Biochemist: The surface this binder covers is mostly a helix and the strands beside it, on the target, large polyvalent protein associated domain-containing protein from unclassified Desulfobacteraceae.

The target sequence, possibly a single domain, is MRIDLKEQELTDNLFRVVKEKYPEIEFVKITRSPDDPSHIWINVAVPEDEDRQIELNQFAAEKEHDILLDYGYWISVIPYSVLSAPAKMISENEYAGSHRIF

The starting 82-residue minibinder is MISLKILKAKFRRFLQEVREILRGSDGDDADEIARKLEEKFEEILEEFEEEEDEEDREAFERFRKSIKAAKPWFYELIRRRQ

How do they meet?

Structural biologist: The binder's first and third helices lie against the target helix, which offers acidic E50, E62, D66 and D70 alongside greasy I54, L68 and L69. The third also reaches target strand residues W74 and P79. All structures and outcomes here are model predictions, so experiments might show something different.

Biochemist: The starting binder is our working design. How would F11V, in its first helix, change the interaction?

Structural biologist: It would weaken it greatly, the model predicts. F11 lies across target A61, E62 and H65, whereas valine reaches only H65. The small, branched side chain probably leaves that patch poorly covered.

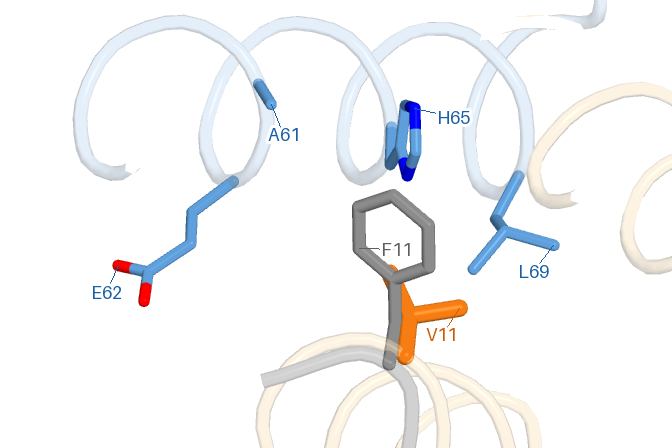
F11V by target A61, E62, H65 and L69, with the old side chain gray, the new one orange and target residues blue. Throughout, dashed lines are the polar contacts of just the one model drawn; the text counts only contacts that most of the models share.

Biochemist: Does K8Q, a turn earlier, hurt binding?

Structural biologist: Yes, predicted binding suffers badly. K8 rests against target D66 and L69 and forms a salt bridge with D70. Glutamine touches H65 and hydrogen-bonds to D66 but loses that bridge, and binder R12 loses its own to D66. This acidic stretch seems to want a positive charge.

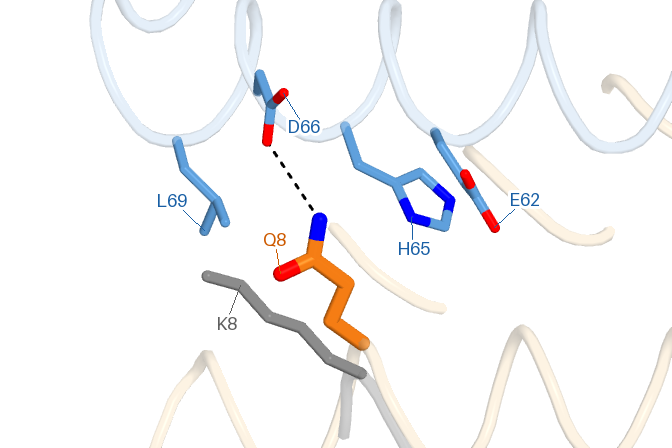
K8Q near target E62, H65, D66 and L69, with the old binder laid onto the new pose.

Biochemist: Does F11I bring about stronger binding than the working design's?

Structural biologist: No, computed binding weakens sharply. The binder shifts, and isoleucine meets target H65 and L69, leaving A61 and E62. As with valine, greasiness apparently cannot replace a broad, flat ring.

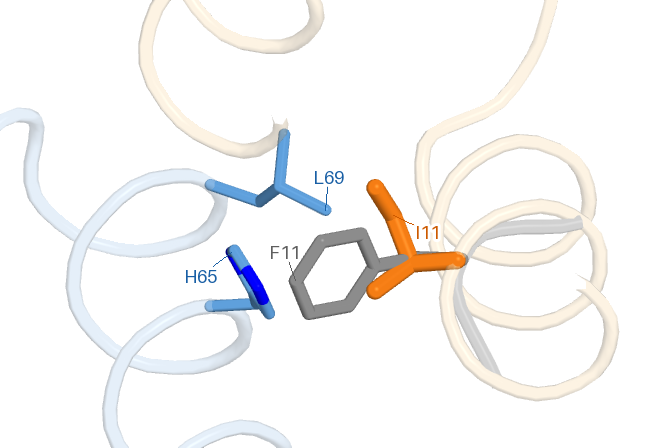
F11I beside target H65 and L69, with the old binder laid onto the new pose.

Biochemist: If Q16H in the first helix and K65I in the third went in, would the complex be more or less stable?

Structural biologist: Much less stable, by prediction. Binder position 16 only grazes target Q58 either way, and isoleucine meets target L68 and W74 just as lysine does. The contacts don't explain the drop, and neither mutation can be singled out.

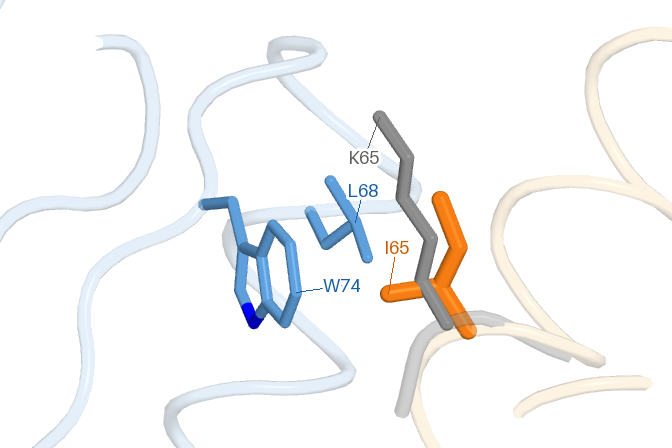
K65I with target L68 and W74.

Biochemist: How would L15V, in the first helix, change the interaction?

Structural biologist: It would be expected to weaken it. Leucine spans target Q58, A61 and E62, while the shorter valine misses A61. New hydrogen bonds from binder Q16 and R19 to Q58 apparently don't compensate. The working design is still the starting one.

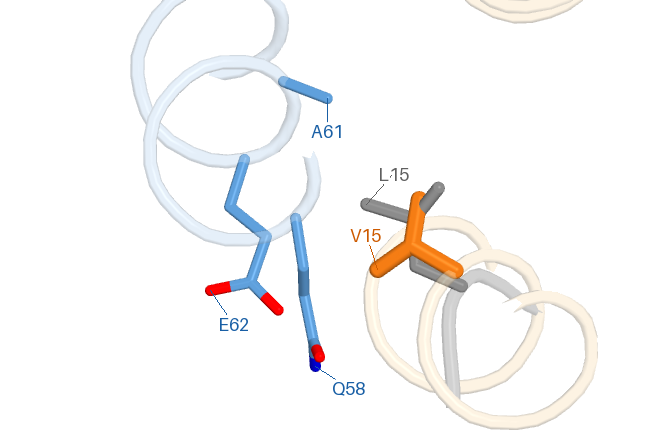
L15V with target Q58, A61 and E62.

Biochemist: Does P72M, in the third helix, hurt binding?

Structural biologist: No, it is predicted to help. Proline has no lasting contact with the target, whereas methionine settles against target W41, and binder L7 gains a backbone hydrogen bond with target H65. A flexible, nonpolar side chain suits an aromatic surface, and removing proline may also steady the helix. P72M joins the working design.

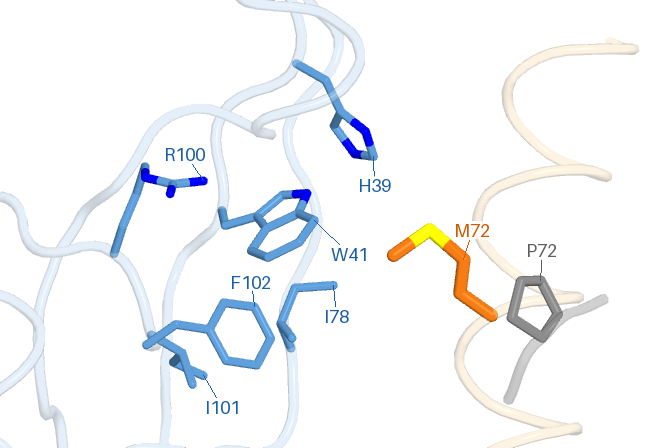
P72M with target H39, W41, I78, R100, I101 and F102.

Biochemist: Does adding Q16N, with F41M in the second helix, bring about stronger binding?

Structural biologist: Yes, stronger binding is predicted. Where glutamine only brushes target Q58, the shorter asparagine hydrogen-bonds to it, amide to amide. Binder position 41 stays clear of the target with either side chain. The new bond is a plausible cause, but the mutations come together, so neither earns the credit alone. Both are carried forward.

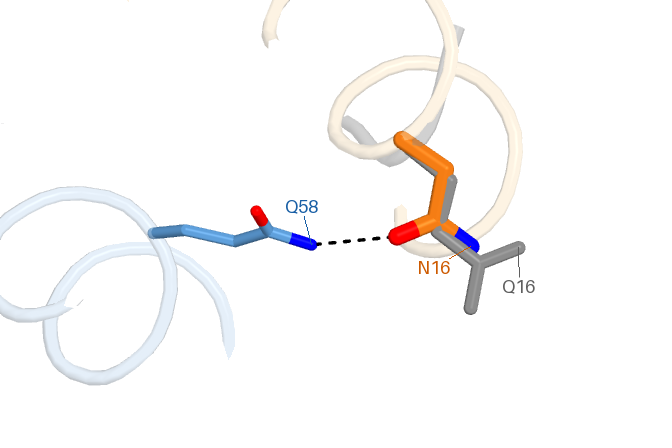
Q16N beside target Q58.

Biochemist: With R64K and E76Q in the third helix, would the complex be more or less stable?

Structural biologist: About equally stable in the model. Binder position 64 stays off the target. Q76 can donate a hydrogen bond to the backbone of target P79, which the original glutamate cannot, but no benefit shows, and neither mutation is kept.

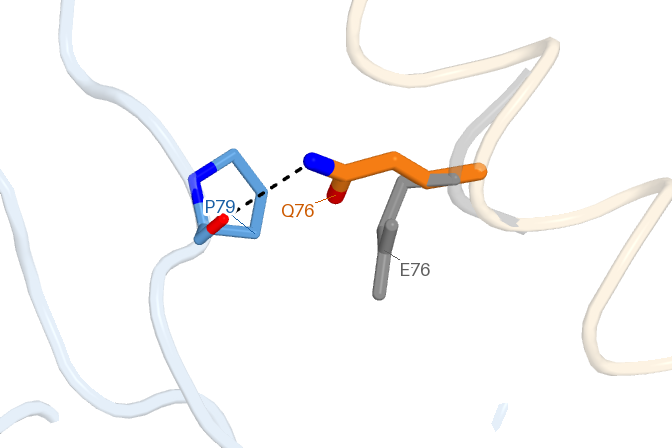
E76Q near target P79.

Biochemist: How would K68G with A69T, also in the third helix, change the interaction?

Structural biologist: They would weaken it, according to the prediction. Binder K68 lies against target W74, and glycine gives that up. A69 only skims the target, whereas threonine touches H39 and hydrogen-bonds to W74. Lost packing or glycine's poor fit in helices may outweigh those gains, though this trial cannot separate the mutations.

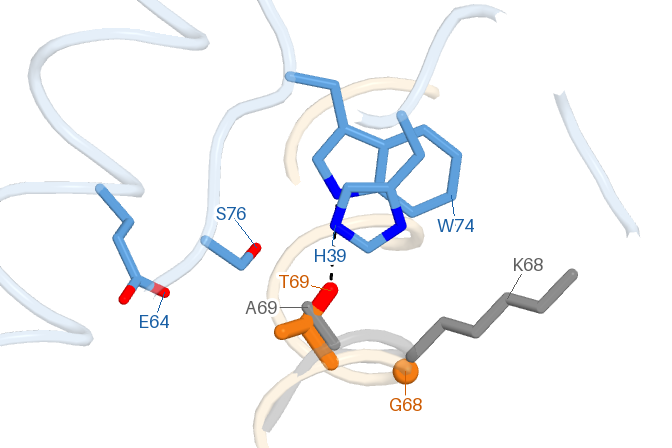
A69T and K68G with target H39, E64, W74 and S76.

Biochemist: Does R64K alone hurt binding?

Structural biologist: No, predicted binding is essentially unchanged. Neither side chain holds a contact with the target, and the positive charge is preserved.

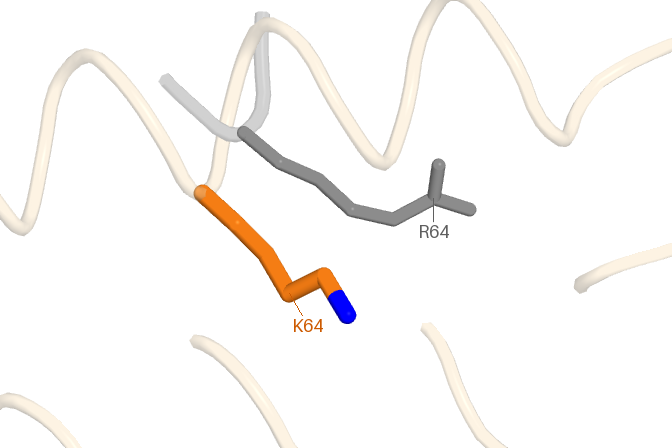
R64K, with no target residue close enough to draw.

Biochemist: Does A34Y, in the second helix, bring about stronger binding?

Structural biologist: No, computed binding about matches the working design's. Even tyrosine finds no steady partner from there. Elsewhere, binder R23 gains salt bridges to target D51 and E55, with no evident payoff.

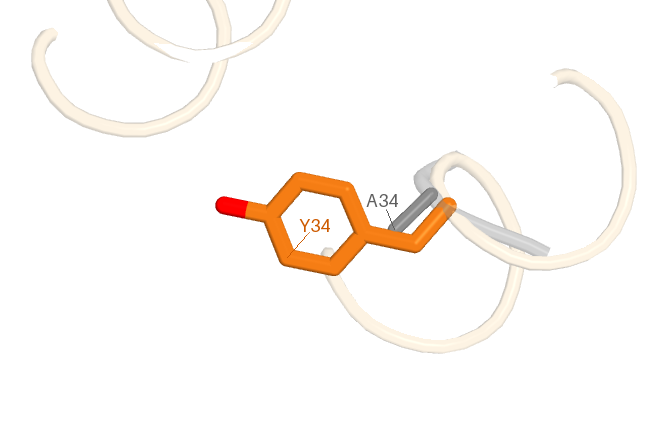
A34Y, with no target residue near enough to show.

Biochemist: If K68G went in with K71L, a turn along, would the complex be more or less stable?

Structural biologist: About equally stable, as modelled. The contact with target W74 goes again, and binder position 71 stays off the target. The binder shifts, with its S66 losing a hydrogen bond to target H65 and its A70 gaining a backbone one with target N57. These changes may cancel out.

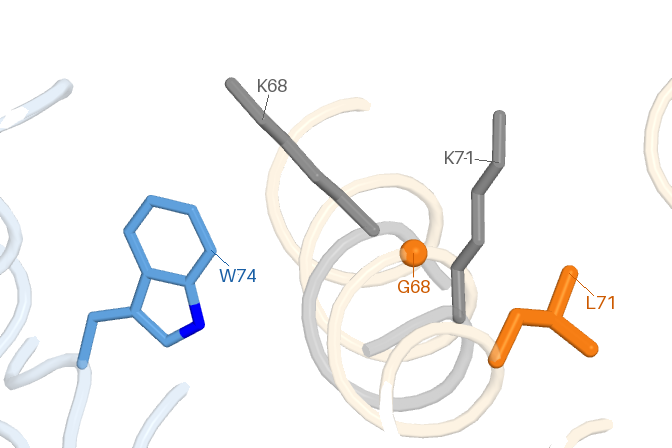
K68G and K71L near target W74.

Biochemist: How would K68G with L4K, early in the first helix, change the interaction?

Structural biologist: They are predicted to weaken it. Binder L4 rests on target L69; lysine instead hydrogen-bonds to that residue's backbone and forms a salt bridge with D70. Meanwhile glycine leaves target W74, and binder F63 leaves target H65. The new polar links seem not to cover the losses.

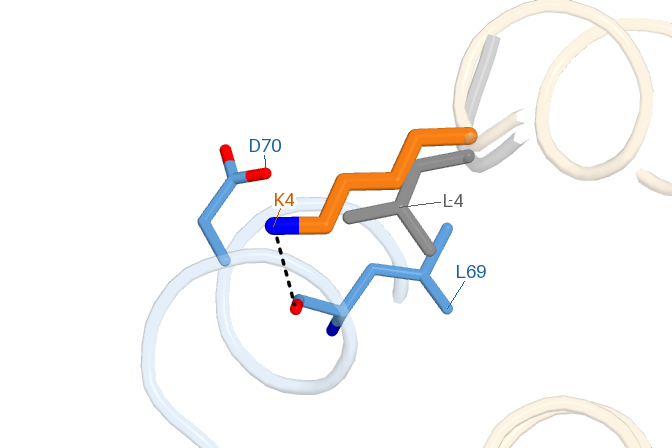
L4K with target L69 and D70.

Biochemist: Does L4K hurt binding when paired with E76Q?

Structural biologist: No, modelled binding is essentially unchanged. K4 trades leucine's contact with target L69 for the D70 salt bridge, and Q76 touches target P79 and bonds to its backbone. Lysine is tolerated here, which casts suspicion on K68G in the previous trial.

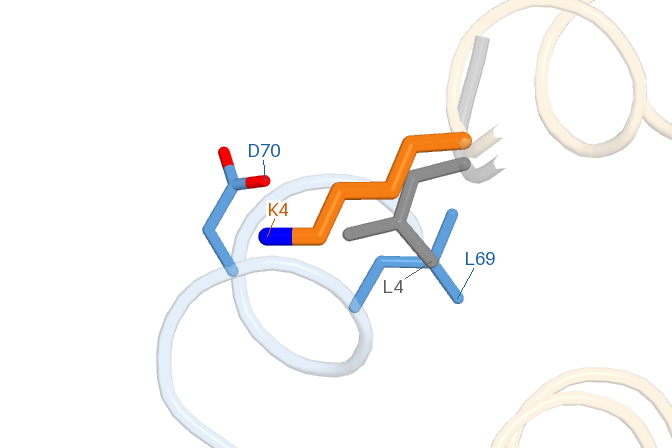
L4K beside target L69 and D70.

Biochemist: Does E76Q alone bring about stronger binding?

Structural biologist: No, predicted binding stays about level. Glutamine again touches and hydrogen-bonds to target P79, where glutamate has no steady contact. Such a bond may merely replace one with water.

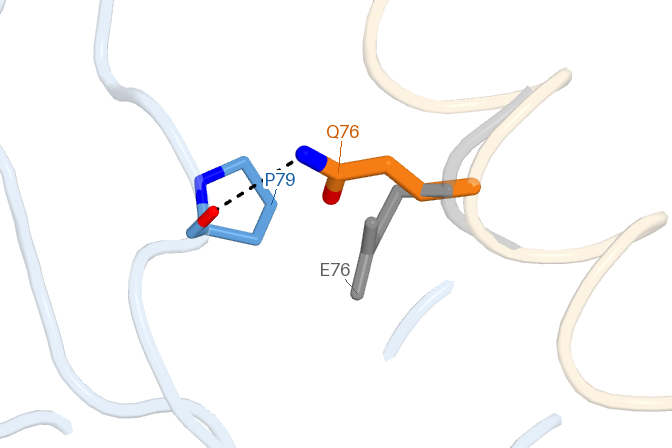
E76Q beside target P79.

Biochemist: With K68G and the loop mutation D26R, would the complex be more or less stable?

Structural biologist: About equally stable, the model suggests. D26 has no lasting partner, but arginine forms salt bridges with target E50 and D51, which suit its charge. That might offset glycine's loss of target W74, though D26R isn't tested alone.

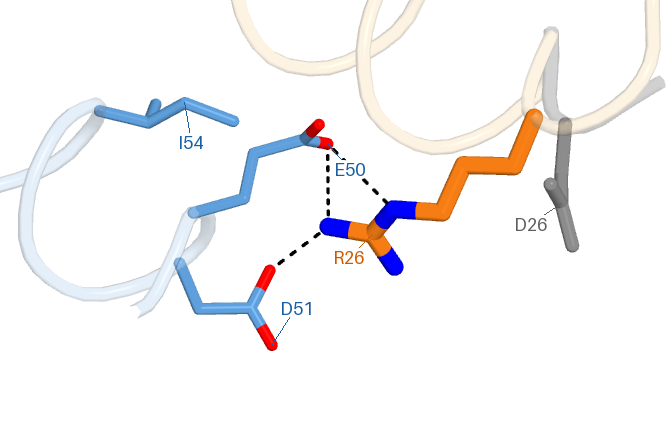
D26R with target E50, D51 and I54.

Biochemist: How would F11Y change the interaction?

Structural biologist: It likely wouldn't change it, going by the prediction. Tyrosine covers target A61 and H65, as phenylalanine does in the working design. Set beside valine and isoleucine, this suggests that the aromatic ring is what matters.

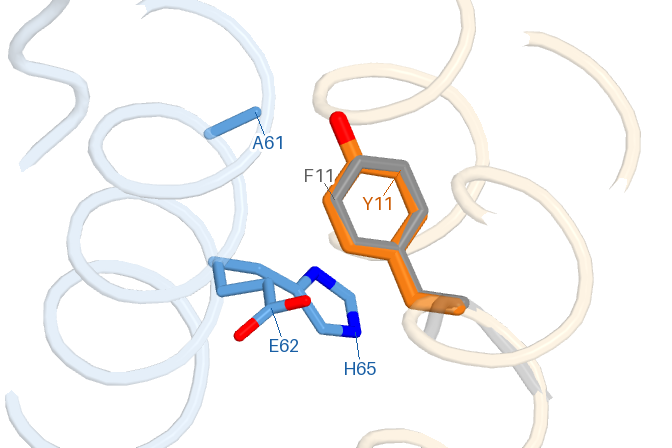
F11Y with target A61, E62 and H65.

Biochemist: Does K68G with E76Q hurt binding?

Structural biologist: Yes, it hurts predicted binding. Glycine loses target W74, and Q76 now only grazes target P79. Since E76Q alone is neutral, K68G is the likely cost, although its combinations with K71L and D26R hold level.

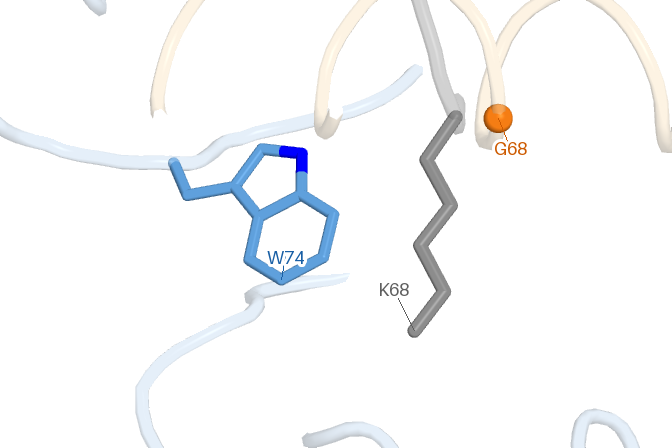
K68G near target W74.

Biochemist: Does R23E, in the first helix, bring about stronger binding?

Structural biologist: No, computed binding is about the same. Arginine only brushes target D51 and I54, and glutamate puts a like charge near D51 without evident penalty. That fits the way R23's salt bridges come and go without tracking the outcomes.

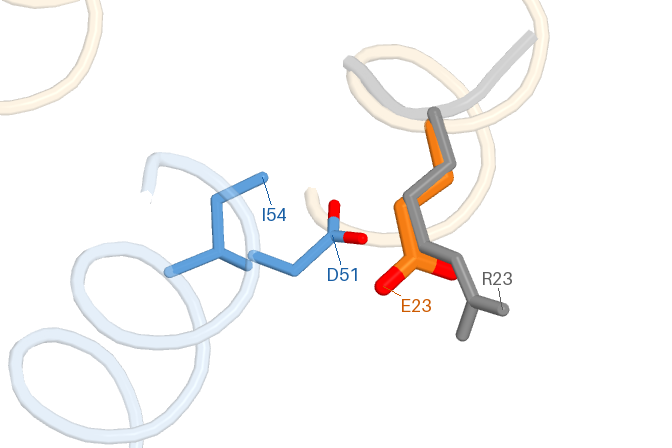
R23E near target D51 and I54.

Biochemist: Which design is best overall?

Structural biologist: The working design carrying Q16N, F41M and P72M. Its modelled interface is confident, and it is predicted to bind far better than the starting binder.

Its sequence is MISLKILKAKFRRFLNEVREILRGSDGDDADEIARKLEEKMEEILEEFEEEEDEEDREAFERFRKSIKAAKMWFYELIRRRQ

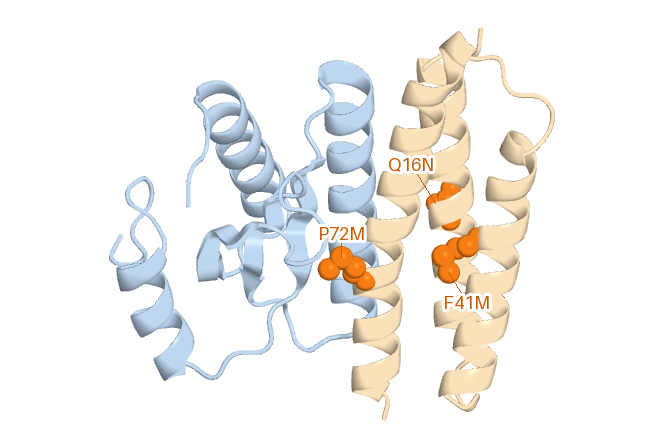
The final complex, with the target pale blue, the binder pale orange and side chains that differ from the start as orange spheres.

Biochemist: So what does this target want from a binder?

Structural biologist: On the binder's first helix, the predictions favor a positive charge at 8 for target D70, an aromatic ring at 11 over target A61 and H65, and leucine's reach at 15. Asparagine at 16, bonding to target Q58, is favored in company with M41.

On the third helix, they favor methionine at 72 against target W41 and I78, and keeping the lysines at 65 and 68 along target W74, though the evidence for those comes from paired mutations. Binder L7, R62, F63, S66, W73 and R81 also carry the modelled interface, but no trial varies them.

The predictions argue against valine or isoleucine at 11, valine at 15, glutamine at 8, proline at 72, the Q16H and K65I pair, and probably glycine at 68. Extra polar contacts at the margins bring no clear predicted gain, so covering the target's central helix and its nearby tryptophans comes first.